# A nanobody against a TipAS antibiotic-recognition domain

A cysteine on a helix, with a histidine and a glutamate about a turn away on either side, marked this site on a TipAS antibiotic-recognition domain-containing protein from Bacillales. The binder was a 115-residue nanobody.

Target sequence: MHIFNHSSVLPLKEQYANEARLIYGETDAYKVYNETMENLSADEKEKRFSDIEEIYKQIASCIDQDPSSDEVQRLIEEWKENLMHFMTCDEELLACIAHTYKFDARFKSYFNQYGNEGLADFLYSAIMQNINR

Starting nanobody: QVQLQESGGGLVQAGGSLRLSCAASGSLSSMSVITWYRQAPGKQREWVATMIGGVYTVYASSVEGRFTLSRDNAKNTVYLQMNSLKPEDTAVYYCNLVRGVDEYWGQGTQVTVSS

Numbering ran sequentially along each chain, without an antibody numbering scheme. Every structure and effect described here was computed, and none was measured. Each mutant carried one change to the nanobody and was compared with the parent, the best design up to that point.

## 1. M31V

Applied to this binder, M31V was predicted to be highly detrimental to binding. Met31 in CDR1 had lain against the target's Tyr24, Thr27, Glu92, Leu93 and Cys96, whereas valine reached only Glu92 and Cys96. The binder's Val33 and Ile52 also lost Cys96. A short, branched side chain probably could not span this patch.

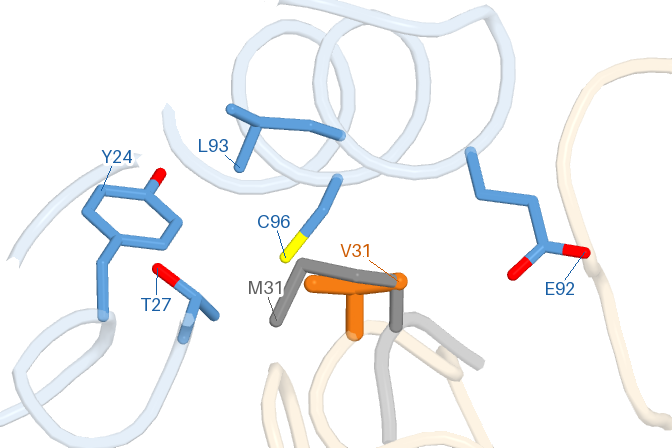
M31V near the target's Tyr24, Glu92, Leu93 and Cys96, with the old side chain gray, the new one orange and target residues blue. Throughout, dashed lines are the polar contacts of just the one model drawn; the description keeps to bonds found in a majority of the models.

## 2. G100Y

The predicted verdict on G100Y was a severe destabilization of binding. Gly100 in CDR3 had only grazed the target. Tyrosine rested on the target's Glu91 and Glu92, but the binder's neighboring Arg99 lost its salt bridge to Glu92. The added packing apparently did not repay that loss.

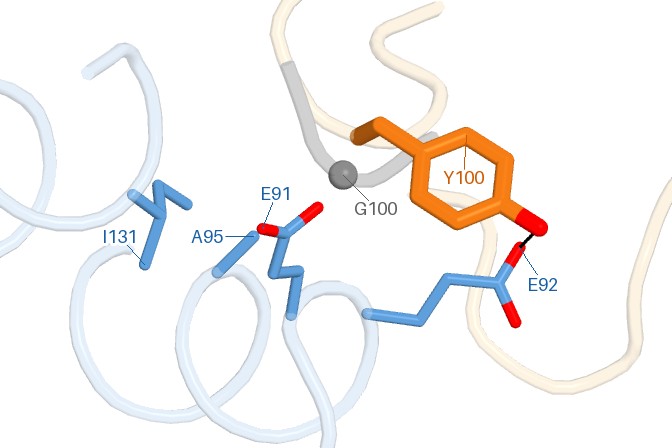
G100Y beside the target's Glu91, Glu92, Ala95 and Ile131.

## 3. I52Y

The I52Y change seemed, in the model, to hurt badly. Like isoleucine, tyrosine at this CDR2 position touched the target's Cys96, His99 and Thr100, and it added a hydrogen bond to the His99 backbone. However, the binder's Thr50 came away from the target's Phe103. The contacts explained little, though the ring may have been too bulky.

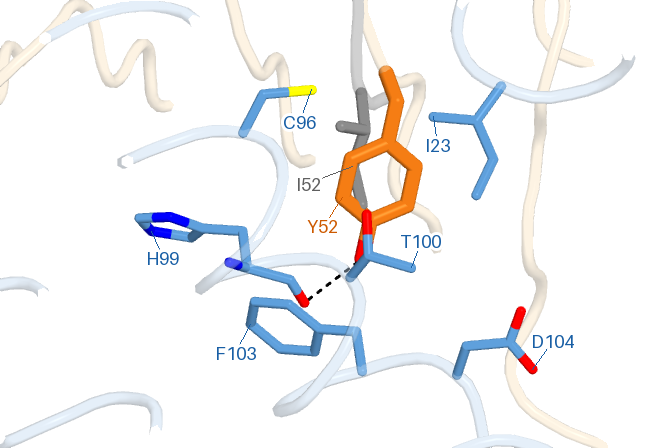
I52Y with the target's Cys96, His99, Thr100 and Phe103.

## 4. G100N

In terms of predicted binding, G100N was a long step backward from the parent. Asparagine, like glycine, barely met the target. Meanwhile the binder's Arg99 lost its salt bridge to the target's Glu92, and its Tyr56 stopped packing against Asp104. The amide seemed to offer nothing in exchange.

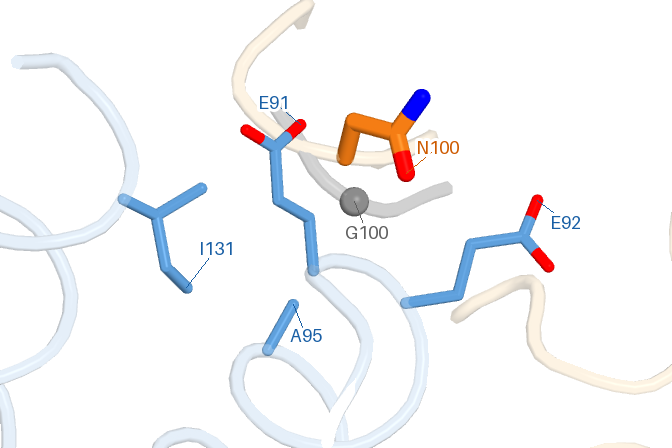
G100N near the target's Glu91, Glu92 and Ala95.

## 5. Y56F

With Y56F on the binder, predicted binding went down. Tyr56 in CDR2 had packed against the target's Leu22, Ile23, Thr100 and Asp104, with hydrogen bonds to Asp104 and Arg106. Phenylalanine kept only the packing on Asp104, which the binder's Val58 no longer touched. The hydroxyl probably held the ring in place.

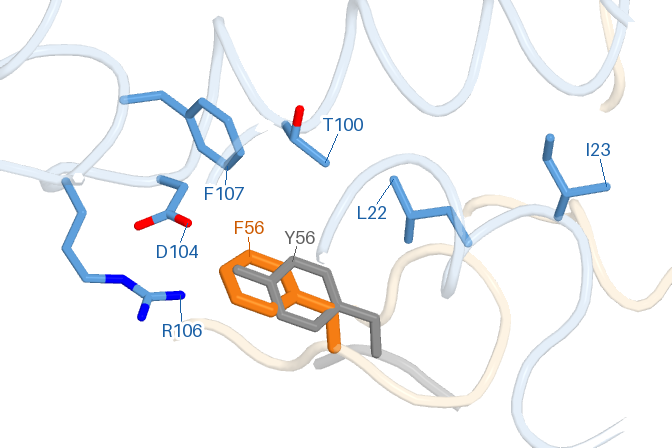
Y56F among the target's Leu22, Ile23, Thr100, Asp104 and Arg106.

## 6. G100P

G100P was predicted to lower affinity sharply. Proline gained contact with the target's Glu91 and Glu92, but the binder's Arg99 again lost its salt bridge. The binder's Val101 and Val33 also left the target's Ile131 and Cys96, respectively. Proline restricts the backbone and may have reshaped CDR3.

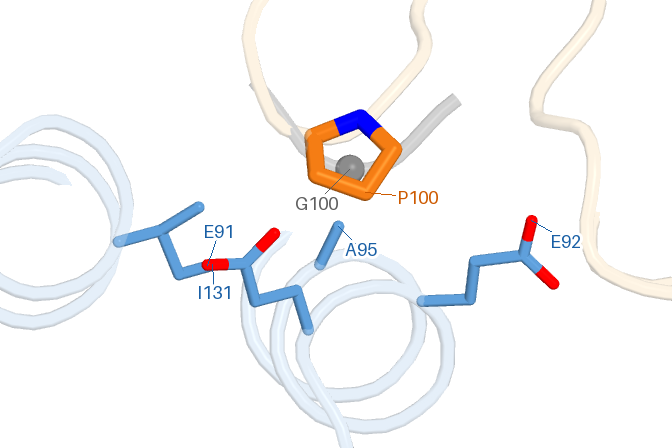
G100P next to the target's Glu91, Glu92 and Ile131.

## 7. V58N

Applied to this binder, V58N was expected to be very harmful to binding. Val58 in CDR2 had leaned on the target's Asp104. Asparagine traded that contact for a hydrogen bond to the target's Phe103 backbone. Polar groups give up water on burial, and one bond perhaps did not cover that cost.

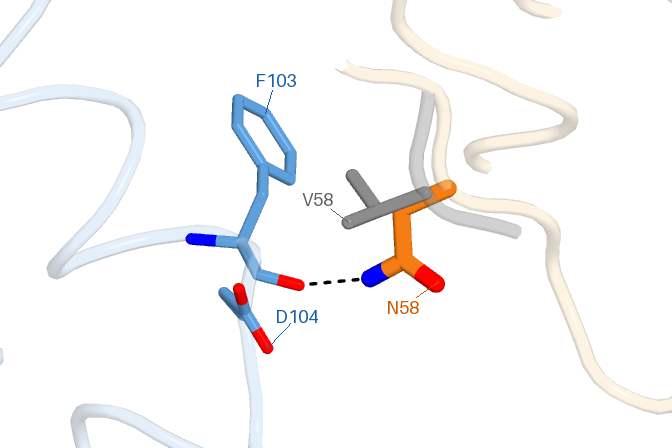
V58N beside the target's Phe103 and Asp104.

## 8. V55L

The computed verdict on V55L was that it stabilized binding, and this mutant became the parent. Val55 in CDR2 had only brushed the target. Leucine packed against the target's Leu22 and Gly25, and backbone-to-backbone hydrogen bonds formed from binder Leu55 to target Leu22 and from binder Gly54 to target Ile23. The longer side chain apparently helped seat the loop against this helix end.

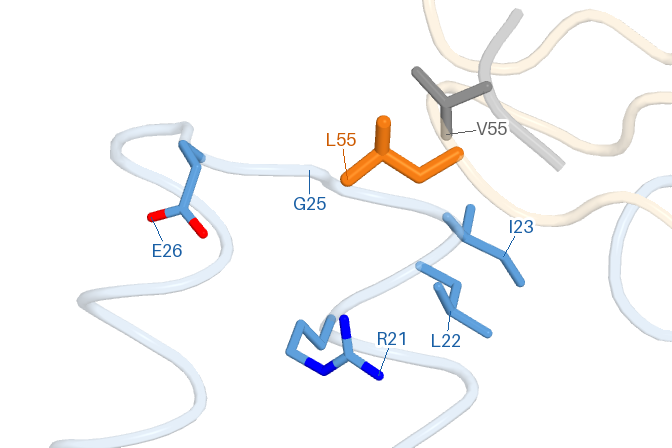
V55L with the target's Leu22, Ile23, Gly25 and Glu26.

## 9. M31I

The M31I change seemed to hurt predicted binding. In the new parent, Met31 touched the target's Ile23, Tyr24, Glu92, Leu93 and Cys96, but isoleucine retained only Glu92. The binder's Leu55 also lost the target's Gly25. As with valine, hydrophobicity without methionine's flexible reach appeared insufficient.

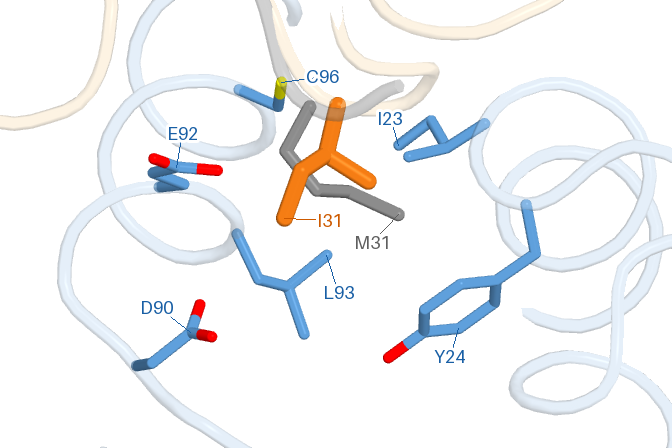
M31I near the target's Ile23, Tyr24, Glu92, Leu93 and Cys96.

## 10. G54E

In terms of predicted binding, G54E was an improvement over the parent, and it was carried forward alongside V55L. Glutamate kept the backbone hydrogen bond that glycine had made to the target's Ile23, and added packing against Tyr24, Gly25 and Thr27. No salt bridge appeared, so the benefit probably came from covering more surface.

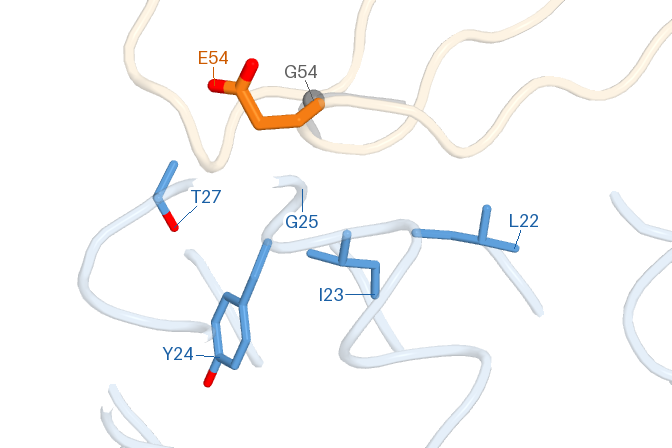
G54E alongside the target's Ile23, Tyr24, Gly25 and Thr27.

## 11. G53Y

With G53Y on the binder, predicted binding fell steeply. Gly53 in CDR2 had made only glancing contact with the target's Ile23 and Cys96. The mutant could not be placed on the target reliably, so its contacts were unknown. There may have been no room for a ring.

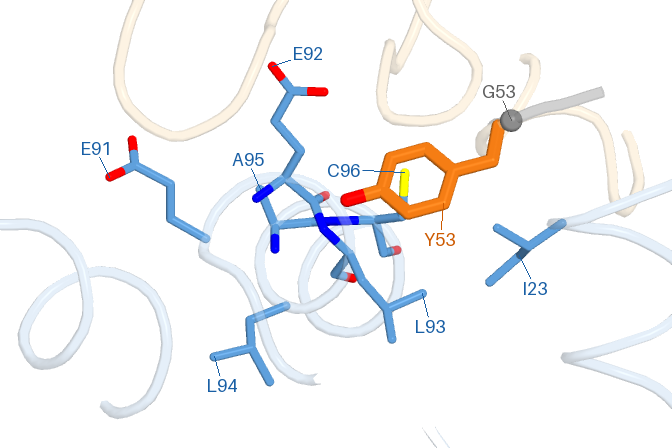
G53Y laid onto the parent's pose, near the target's Ile23, Leu93 and Cys96.

## 12. E54N

E54N was modelled as affinity-lowering. Asparagine preserved the backbone bond to the target's Ile23 but lost glutamate's packing on Tyr24, Gly25 and Thr27. Since glycine had also made that bond, the longer side chain was the likely source of glutamate's advantage.

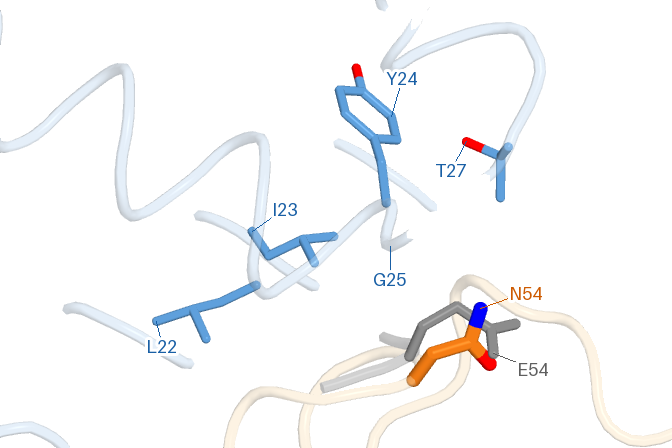
E54N by the target's Ile23, Tyr24, Gly25 and Thr27.

## 13. G100R

Applied to this binder, G100R was predicted to be roughly neutral for binding, and glycine stayed. Unlike glycine, arginine packed against the target's Glu91 and Ile131, forming a salt bridge with the former and a hydrogen bond to the latter's backbone. The binder's Arg99 lost its bridge to Glu92, as with every other replacement of Gly100. Only arginine supplied a new bridge, which plausibly explained why it broke even.

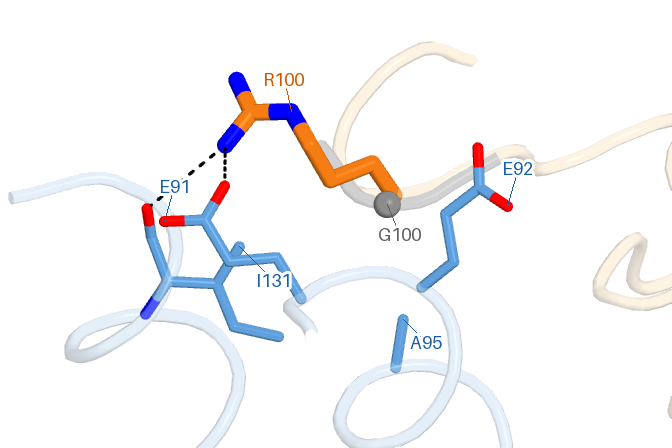
G100R with the target's Glu91, Glu92 and Ile131.

## 14. V33Y

The predicted verdict on V33Y was a major destabilization of binding. Val33 in CDR1 had sat against the target's Cys96 and His99. With tyrosine, no trustworthy arrangement of the complex emerged. Crowding against that helix was a possible cause, though there were no contacts to confirm it.

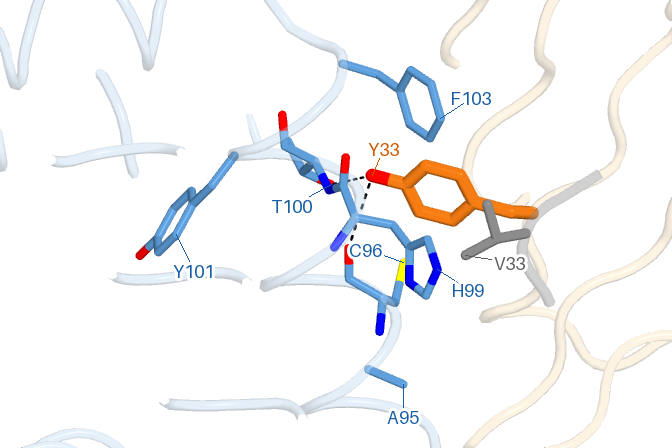
V33Y near the target's Cys96, His99 and Thr100.

## 15. I52M

The I52M change seemed to do little to predicted binding, and the parent was kept. Methionine held isoleucine's contacts with the target's His99 and Thr100 but missed Cys96. Together with I52Y, this suggested that the position tolerated a flexible side chain of similar size better than an aromatic ring.

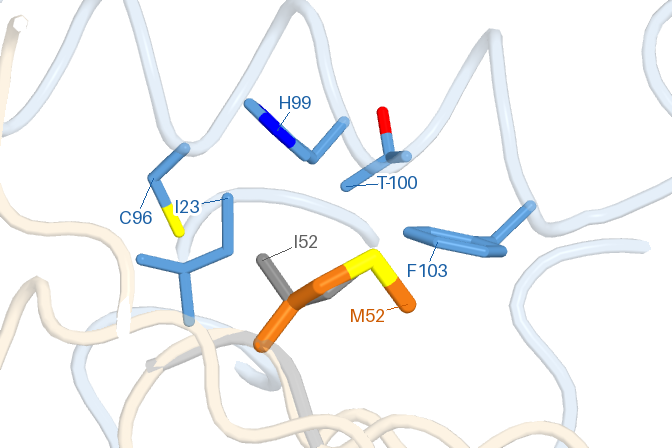
I52M against the target's Cys96, His99 and Thr100.

## 16. Y56E

In terms of predicted binding, Y56E was a large step backward. The parent's Tyr56 packed against the target's Ile3, Leu22, Thr100 and Asp104, and hydrogen-bonded to Asp104 and the Leu22 backbone. Glutamate still touched Leu22 and Asp104 and gained a hydrogen bond to Thr100, but lost both earlier bonds. It also brought negative charge close to Asp104, so repulsion probably compounded the loss of the ring.

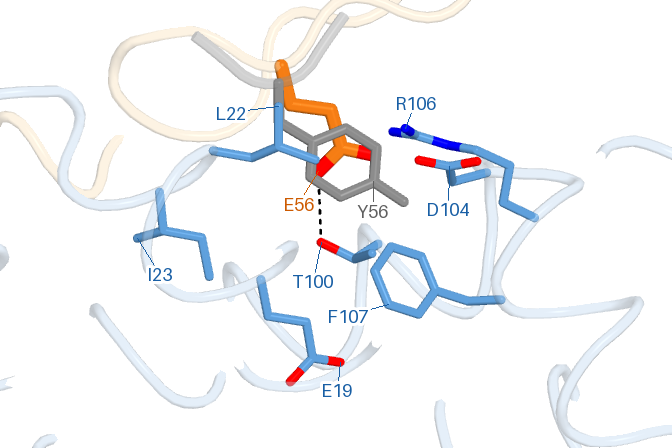
Y56E among the target's Leu22, Thr100, Asp104 and Arg106.

## What this target wanted from a binder

The best design was G54E + V55L. It was predicted to bind far better than the starting nanobody, with a confidently modelled interface.

Final nanobody: QVQLQESGGGLVQAGGSLRLSCAASGSLSSMSVITWYRQAPGKQREWVATMIGELYTVYASSVEGRFTLSRDNAKNTVYLQMNSLKPEDTAVYYCNLVRGVDEYWGQGTQVTVSS

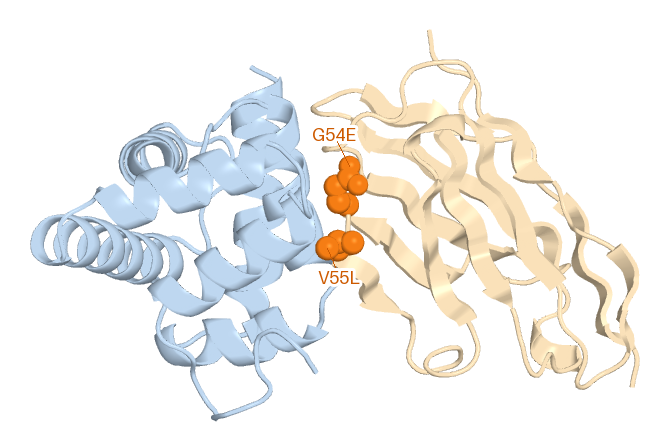
The whole final complex, with the target pale blue, the binder pale orange and the changed side chains, Glu54 and Leu55, as orange spheres.

The predictions favored a CDR2 lying along the target's Leu22 to Thr27, held by backbone hydrogen bonds and by packing from a long side chain at binder position 54 and leucine at 55. They favored tyrosine, with both ring and hydroxyl, at 56 beside the target's Asp104, and nonpolar valine at 58.

Around the target's Cys96 and His99, they favored long, flexible methionine at binder position 31, compact valine at 33, isoleucine or methionine at 52, and glycine at 53. In CDR3, they favored a salt bridge to the target's glutamates, either from Arg99 to Glu92 with glycine at 100, or from Arg100 to Glu91. The binder's Ser29, Trp47, Thr50, Val98 and Val101 also made contacts but were never varied.

The predictions argued against tyrosine at 33, 52 or 53, short branched residues at 31, asparagine at 54 or 58, negative charge at 56, and any change at 100 that removed a salt bridge without supplying another.